The target is Immunity protein 30 domain-containing protein.

Target sequence: MTIGNVYSGEWSSVKEAENNFLFAKHYFRKSHDFFEKILLIINNVSEQGAVLRFIRDEDFDNSHLEILIPIVIDIAVDGNIDNFHFARDVLIKNSKNNIVRDGLTSIFDELIISRDEYMYRRVAELLIFLSYNDLRERLMDECKKSNNDDIKEIYSDFIKKYNIS

Starting binder sequence: NLLNKARELHMEIRKVLRKMPLTEEEKEIVADYLDESVKLILKAAEDEPDKEKVSKEYERIKKKVDELKEKVKSR

Computed backbone of the complex, before any changes:
């Protein structure tokens, strides 16, 4: 009996593709070097988006997250423009896990010293989505007191856009 | 400590690949070092890692990365 034929051939095709995708993910997760493959694939820019979506959608234990999260942070902060938002999604999903907060805290001094406007903007936005208000306020204070006009503009832009003080 | 060093090396190699003006041949070499550093992380993360082997492999990869960085900077 084919459930998809009740509605349309196109719907049947959608359901079949979903089932095949779920089976493929299940099979991949069962492979003996599954996690090594994840770590290798995430470094391939052409595959990075797909594997980040996989990491976003699947559950990982803390032993895996301790290795993955620093890499995901690097992509979210300084990664390819096409992929950084998938990395951000992974961080948002795991935002209540202290591994994410600890990872962001650990790179904070390096971020501030860099004076990199694009990295500042990405991290500022990420900290809003994560609700890490203490880190967000620290970054906004650095933007406000900066002698660099481009970095000062971040403060003004973010107050206006997100209605934050 | 060995796991933290392996992760730091991995992150360093990521920056080299992304930020330095590498030739296509050099990009392939650095990509190989990046893959090697993944294996190093996994070995360092084992329940009972072979610390001497991990440390030796760390030093080998780090030396190769440093040599490549100096070659690139010197031209």
């Amino acid at each position: 009996m084919t459930i998809g034929n009740v509605y349309s051939g196109e719907w049947s095709s959608v359901k079949e593709a979903e089932n095949n995708f779920l089976f493929a993910k299940h099979y991949f997760r069962k492979s003996h070097d599954f996690f090594e493959k994840i770590l290798l694939i995430i470094n391939n820019v052409s595959e990075q988006g797909a594997v980040l979506r996989f990491i976003r959608d699947e559950d990982f234990d803390n032993s895996h997250l301790e290795i993955l999260i620093p890499i995901v942070i690097d992509i979210a902060v300084d990664g390819n423009i096409d992929n950084f938002h998938f990395a951000r999604d992974v961080l948002i999903k795991n935002s209540k896990n202290n591994i994410v907060r600890d990872g962001l805290t650990s790179i904070f001094d390096e971020l501030i010293i860099s004076r990199d406007e694009y990295m500042y903007r990405r991290v500022a936005e990420l900290l809003i989505f994560l609700s890490y208000n203490d880190l967000r306020e620290r970054l906004m204070d650095e933007c406000k007191k900066s002698n660099n006009d481009d970095i000062k503009e971040i403060y003004s832009d973010f107050i206006k856009k997100y209605n934050i003080s | 400590n060995l796991l933290n060093k392996a992760r730091e090396l991995h992150m360093e190699i990521r920056k080299v690949l992304r930020k330095m003006p590498l030739t296509e041949e050099e990009k392939e070499i650095v990509a190989d070092y990046l893959d090697e550093s993944v294996k190093l992380i996994l070995k360092a993360a084992e329940d009972e890692p072979d610390k001497e082997k991990v440390s030796k492999e760390y030093e080998r990869i780090k030396k190769k990365v440093d040599e490549l960085k100096e070659k690139v900077k010197s031209r």

All structures and binding effects described here are computed predictions, and none has been measured.

## Mutant 1: H10S

H10S, in the binder's first helix, ranks lower than the starting design. The histidine rests against target I71, whereas serine makes no lasting contact with the target. Serine is probably too short to cover this hydrophobic side chain. The starting design remains the running best.

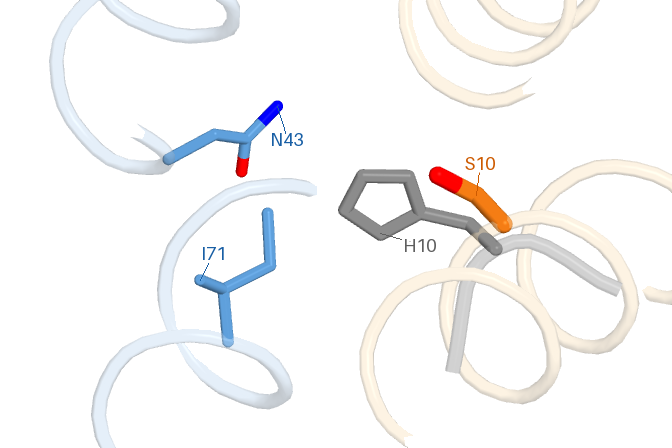
H10S near target N43 and I71, with the old side chain in gray, the new one in orange and target residues in blue. Dashes in these pictures mark polar contacts in a single prediction; the description keeps to bonds found in a majority of the models.

## Mutant 2: I41V

In binder helix 2, I41V is predicted to be helpful. Both side chains pack against target I67, while elsewhere binder R18 stops packing against target D78. Valine keeps the branched, nonpolar shape with one carbon fewer and may fit more comfortably, though the contacts do not explain the gain. This mutant becomes the running best.

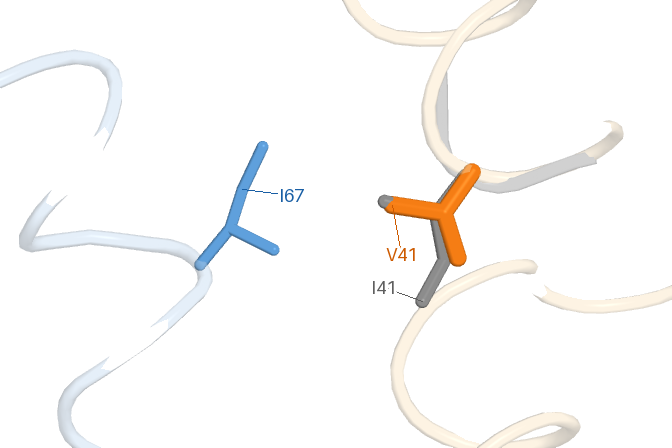
I41V beside target I67.

## Mutant 3: L3F + R7L

Predicted affinity increases with L3F + R7L, both in helix 1. Binder L3 has no persistent partner, but phenylalanine reaches target I67. At position 7, a hydrogen bond to the backbone of target E66 gives way to glancing contacts with target E66, I67 and P70. Binder R18 also regains its packing against target D78. Better coverage of a nonpolar patch is a plausible reason, although neither replacement is tested alone. Both are carried forward.

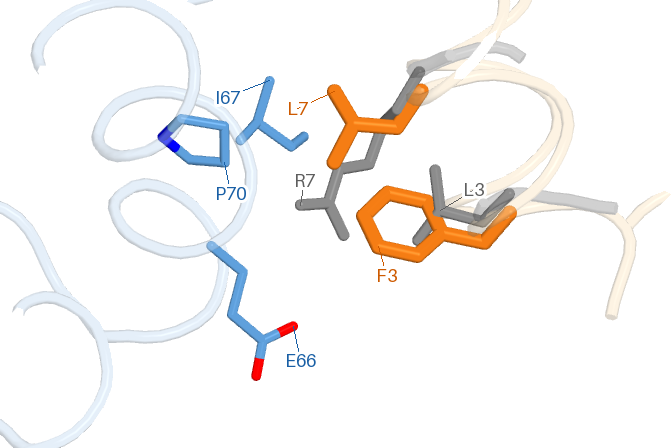
L3F + R7L with target E66, I67 and P70.

## Mutant 4: F3W + V38I

F3W + V38I ranks lower than the running best and is dropped. Tryptophan keeps the contact with target I67 and adds target E66, and binder L7 settles against target P70. On helix 2, V38 lies against target L39 and L40, but isoleucine retains only L39. Either larger side chain could be responsible, and the added contacts bring no net benefit.

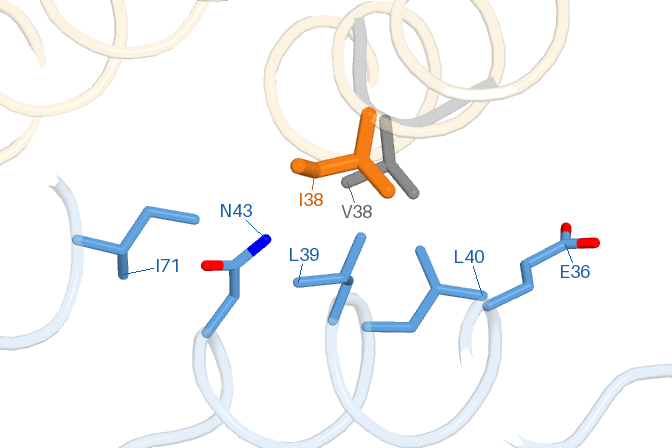
V38I among target E36, L39, L40, N43 and I71.

## Mutant 5: M11L + R18Y

With M11L + R18Y in helix 1, the binder is much less likely to bind, by the model. In the running best, M11 covers target P70, I71 and D74, while R18 forms salt bridges with target D74 and D78 and a hydrogen bond to the D78 backbone. The mutant shifts on the target, and neither new residue holds a contact. Losing a positive charge beside these aspartates is a likely cause, but the pair cannot establish that. The running best stands.

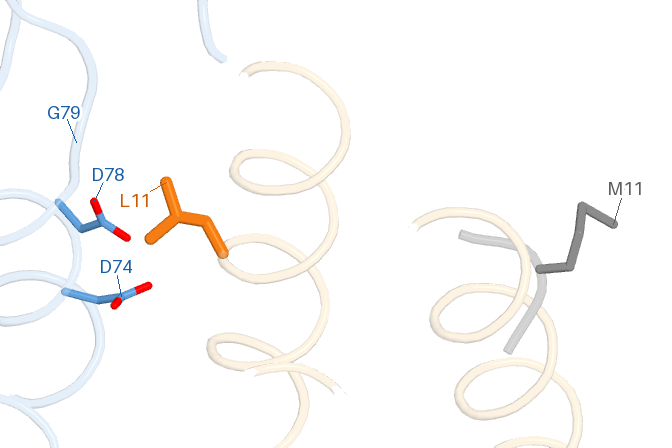
M11L near target D74, D78 and G79, with the old binder superimposed on the new pose.

## Mutant 6: V38I + L42E

The helix 2 pair V38I + L42E is predicted to be very harmful and is discarded. Isoleucine again loses target L40. Binder L42 sits against target F35, E36 and L39; glutamate gives up F35 and brings its negative charge close to E36. Binder L7 gains packing against target P70. V38I also appears in the milder setback of mutant 4, which suggests that repulsion and lost hydrophobic contact at position 42 add to the cost.

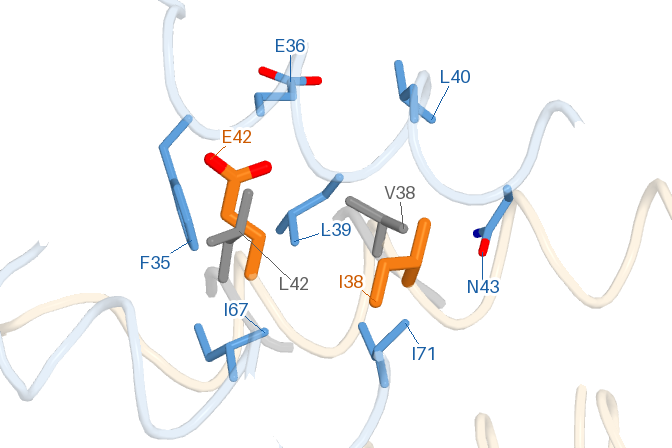
V38I + L42E facing target F35, E36, L39 and L40.

## Mutant 7: K73E

K73E is predicted to be harmless, ranking about level with the running best. Neither lysine nor glutamate at this helix 3 position keeps a contact with the target, which probably explains why reversing the charge matters so little. The replacement is not adopted.

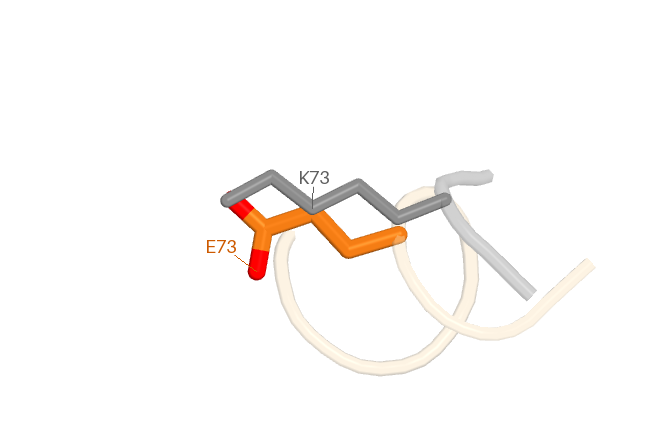
K73E, with no target residue near enough to be drawn.

## Mutant 8: R14L

Predicted affinity decreases sharply with R14L in helix 1. Arginine hydrogen bonds to target N43 and forms a salt bridge with target D74; leucine merely leans on N43. Binder R18 also loses its packing and backbone hydrogen bond at target D78. New contacts from binder F3 to target E66 and binder L7 to target P70 do not compensate. The site appears to need a long, positive hydrogen bond donor, and R14 stays.

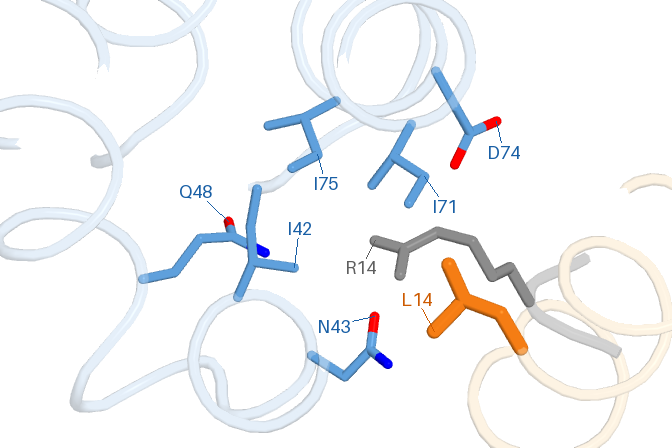
R14L surrounded by target I42, N43, I71 and D74.

## Mutant 9: L7F + L34F

L7F + L34F ranks far lower than the running best. On helix 1, F7 turns leucine's light contacts into packing against target I67, P70 and I71. On helix 2, F34 keeps target N43 and adds target L40. However, binder H10 loses target I71, binder M11 loses target P70, and binder R14 loses its hydrogen bond to N43. One or both rings may crowd out useful neighbors. Neither is kept.

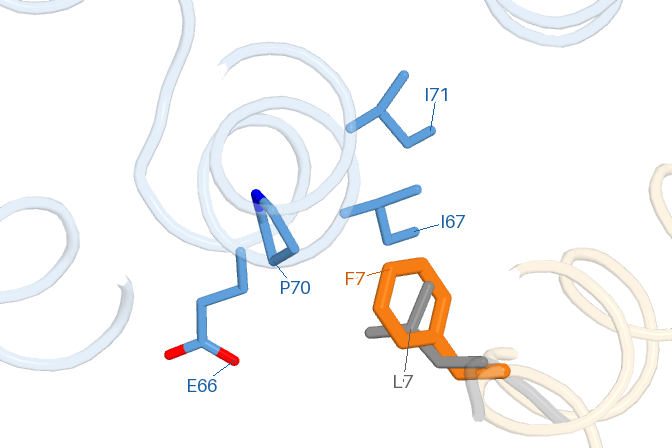
L7F alongside target E66, I67, P70 and I71.

## Mutant 10: V41Q

By the model, V41Q in helix 2 makes binding much less likely. Valine packs against target I67, which glutamine only grazes. Binder F3 and L7 pick up target E66 and P70, respectively, but binder R18 loses its hydrogen bond to the backbone of target D78. A longer, polar side chain seems poorly suited to the nonpolar surface of I67. Valine is retained.

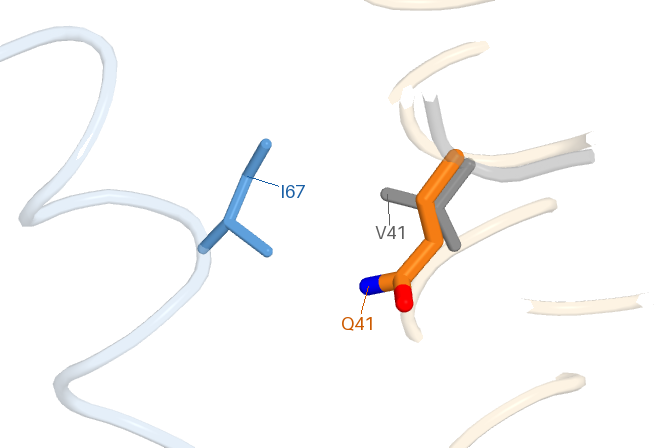
V41Q next to target I67.

## Mutant 11: H10Q

H10Q in helix 1 is predicted to be harmful, so histidine stays. The ring's packing against target I71 dwindles to a faint contact with glutamine, although binder L7 gains target I67. Taken with H10S, this suggests that the ring covers I71 in a way that neither a short nor a flexible polar side chain reproduces.

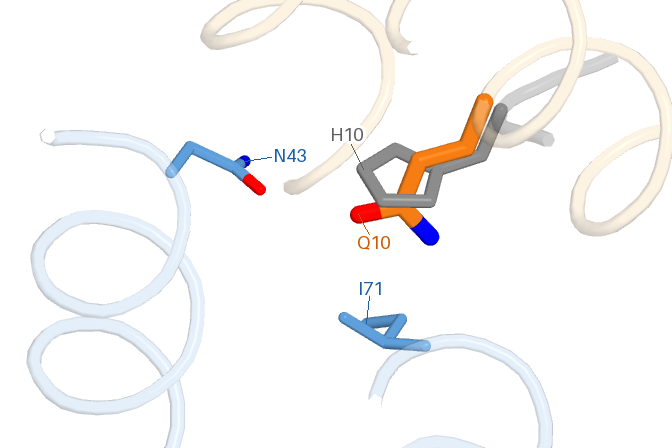
H10Q with target N43 and I71.

## Mutant 12: A45L

Predicted affinity decreases with A45L in helix 2. Alanine just brushes target I67, whereas leucine lies against target S63. Binder L7 gains target I67 and binder K39 gains target E36, but binder R18 loses its hydrogen bond to the backbone of target D78. The extra bulk may alter how the binder sits, at the expense of that distant bond. Alanine remains.

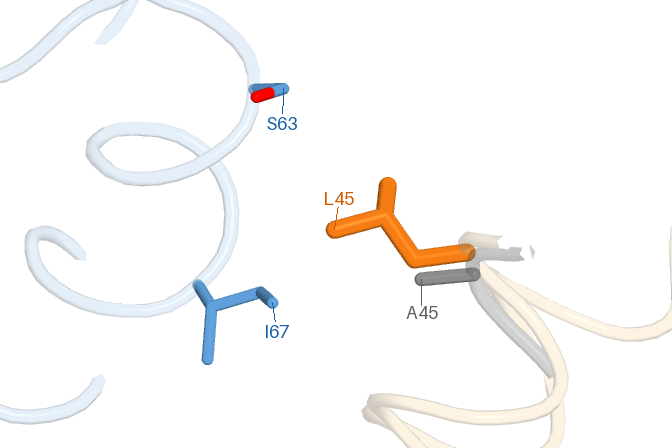
A45L near target S63 and I67.

## Mutant 13: V41L + L42F

Enlarging adjacent helix 2 residues with V41L + L42F is predicted to be very harmful. Position 41 goes from packing against target I67 to scarcely reaching it. Position 42 keeps target E36 but loses target F35 and L39. Both replacements are hydrophobic, so the trouble probably lies in shape, though their shares are unknown. The running best is unchanged.

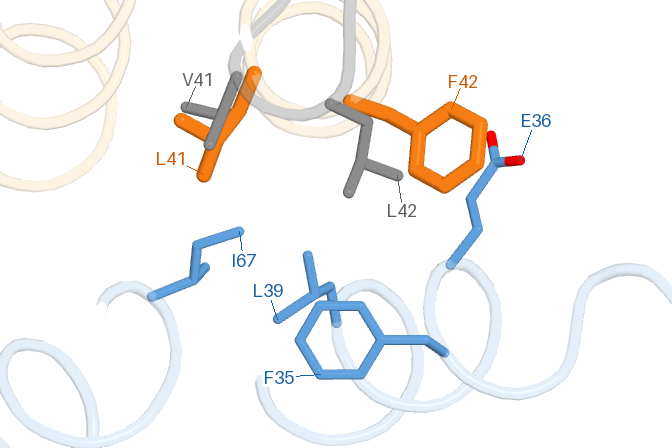
V41L + L42F opposite target F35, E36, L39 and I67.

## Mutant 14: M11L + K19H

M11L + K19H, in helix 1, ranks higher and becomes the running best. Leucine preserves methionine's contacts with target P70, I71 and D74. Histidine exchanges lysine's salt bridge to target D78 for a hydrogen bond and packing with the same residue. Binder L7 now rests on target P70, and new hydrogen bonds join binder R14 to the backbone of target I42 and binder D35 to target N43.

The interface may be seating more snugly, but neither replacement can take sole credit. Since L11 is accommodated here, R18Y looks the likelier cause of the loss in mutant 5.

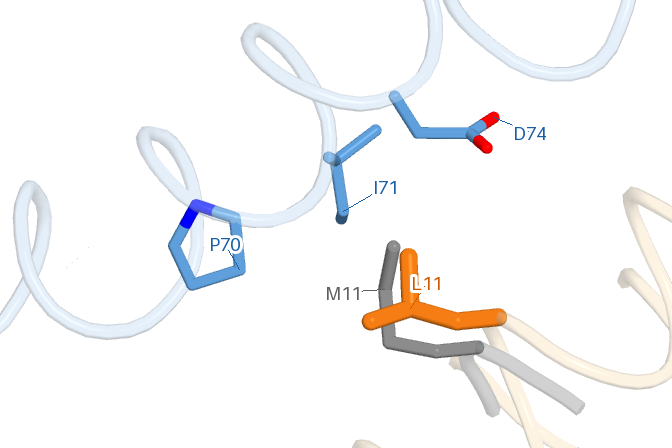
M11L against target P70, I71 and D74.

## Mutant 15: L11F + R14E

The helix 1 mutant L11F + R14E is far less likely to bind, by the model, and is set aside. In the running best, L11 covers target P70, I71 and D74, while R14 engages target I42, N43, I71 and D74. The mutant cannot be placed reliably on the target, so its contacts are unknown. Glutamate would be expected to repel D74, and phenylalanine's bulk may also contribute.

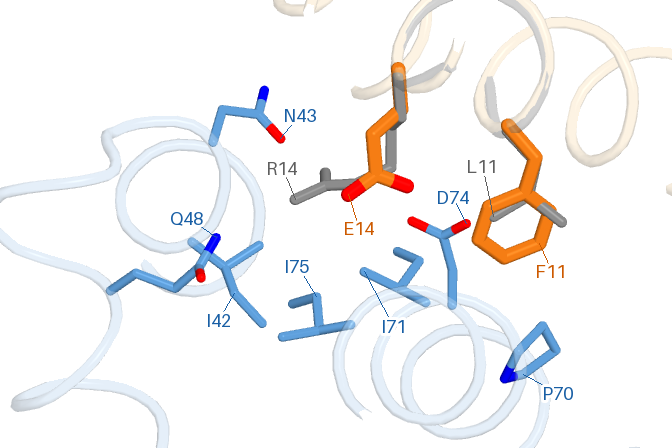
L11F + R14E overlaid on the earlier design's pose, near target N43, P70, I71 and D74.

## Mutant 16: R14D + V38L

R14D + V38L ranks far lower and is not kept. Again no dependable bound arrangement emerges, so it is unclear whether leucine preserves valine's contacts with target L39 and L40. Aspartate cannot supply arginine's salt bridge to target D74 and would probably repel it. Every mutant lacking binder R14 fares badly, which points to that loss without clearing V38L.

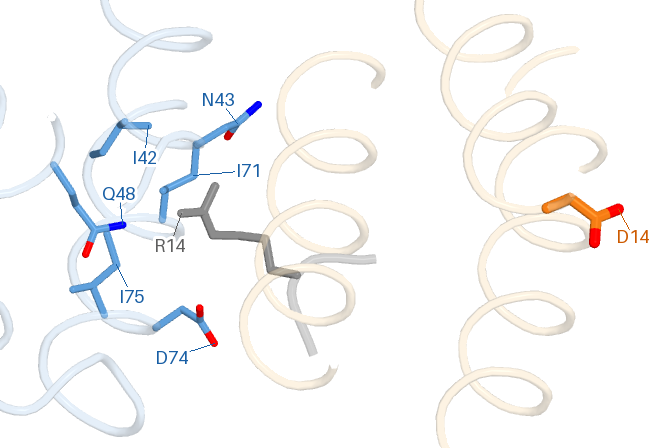
R14D overlaid on the earlier design's pose, near target I42, N43, I71 and D74.

## Mutant 17: L42Q

With L42Q in helix 2, predicted affinity decreases greatly. Glutamine still meets target E36 and L39 but loses target F35, as glutamate and phenylalanine do. Because glutamine is neutral, a large loss here does not require charge repulsion. Leucine's hydrophobic fit against F35 seems to matter in itself, and L42 is retained.

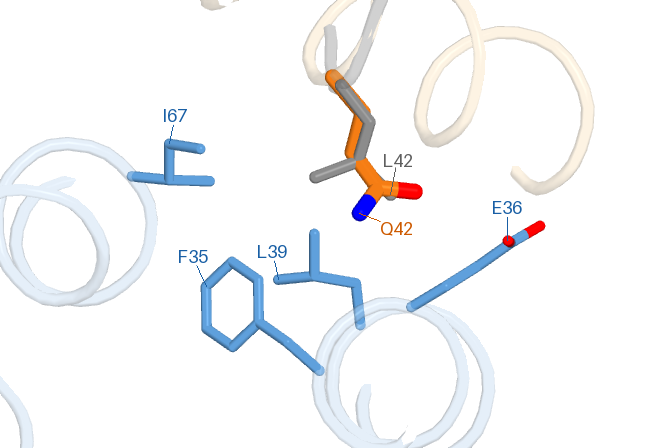
L42Q beside target F35, E36, L39 and I67.

## Mutant 18: L11M + K15N

L11M + K15N, in helix 1, is predicted to be very harmful and is dropped. Methionine keeps leucine's contacts with target P70, I71 and D74. Binder K15 only skims target D74 and E110, and asparagine skims target D78 instead. Binder R14 loses its hydrogen bond to target I42 and its packing against target I71, while binder H19 stops packing against D78. Lysine's charge may help near this acidic surface even without close contact, but the return to methionine could also matter.

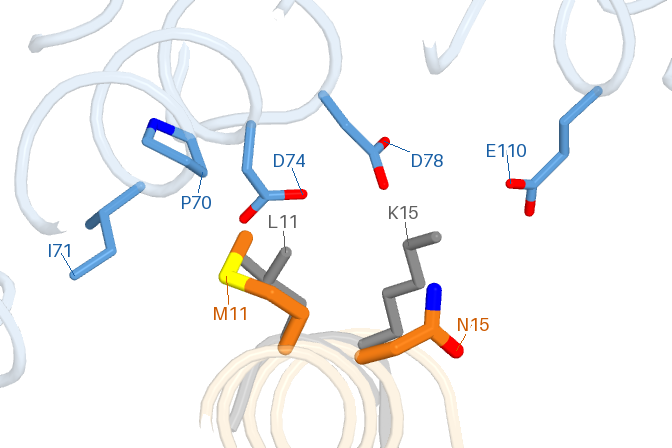
L11M + K15N with target P70, I71, D74, D78 and E110.

## Final design

The best design overall is mutant 14, which carries L3F + R7L + M11L + K19H + I41V. It ranks far higher than the starting binder, and its interface is predicted with confidence.

Final binder sequence: NLFNKALELHLEIRKVLRHMPLTEEEKEIVADYLDESVKLVLKAAEDEPDKEKVSKEYERIKKKVDELKEKVKSR

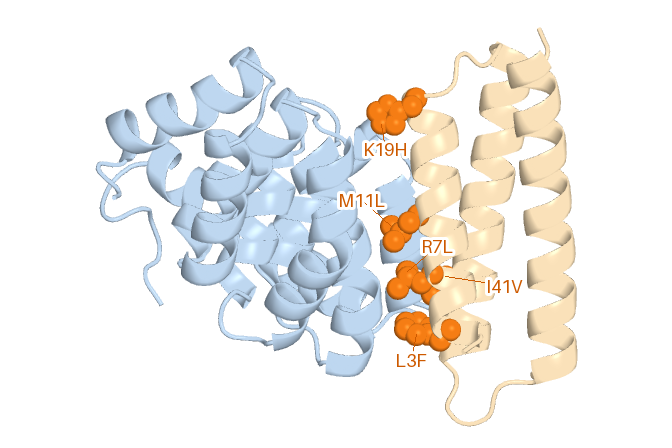
The final complex, with the target in pale blue, the binder in pale orange and side chains that differ from the start as orange spheres.

## What the target wants

The predictions favor close-fitting cover over target I67, P70 and I71, supplied by binder F3, L7, H10, L11 and V41. Histidine outranks serine and glutamine at position 10, and compact valine is preferred at 41. Binder V38 and L42 cover the other hydrophobic patch, target F35, L39 and L40, with leucine the best residue tried at 42.

Facing target D74 and D78, the predictions favor positive charge and hydrogen bond donors. The evidence is strongest for binder R14, which also bonds to target I42 and N43. Support for binder K15, R18 and H19 comes only from paired replacements. Binder L34 and D35 complete the contacts around target L40 and N43.

The model disfavors acidic or nonpolar replacements for binder R14 and polar residues at 41 or 42. Mutants that add bulk at binder positions 34, 38, 41, 42 or 45 also rank lower, though mostly in combination with other changes. Extra contacts are not predicted to pay when the hydrogen bonds of binder R14 and R18 are lost along the way.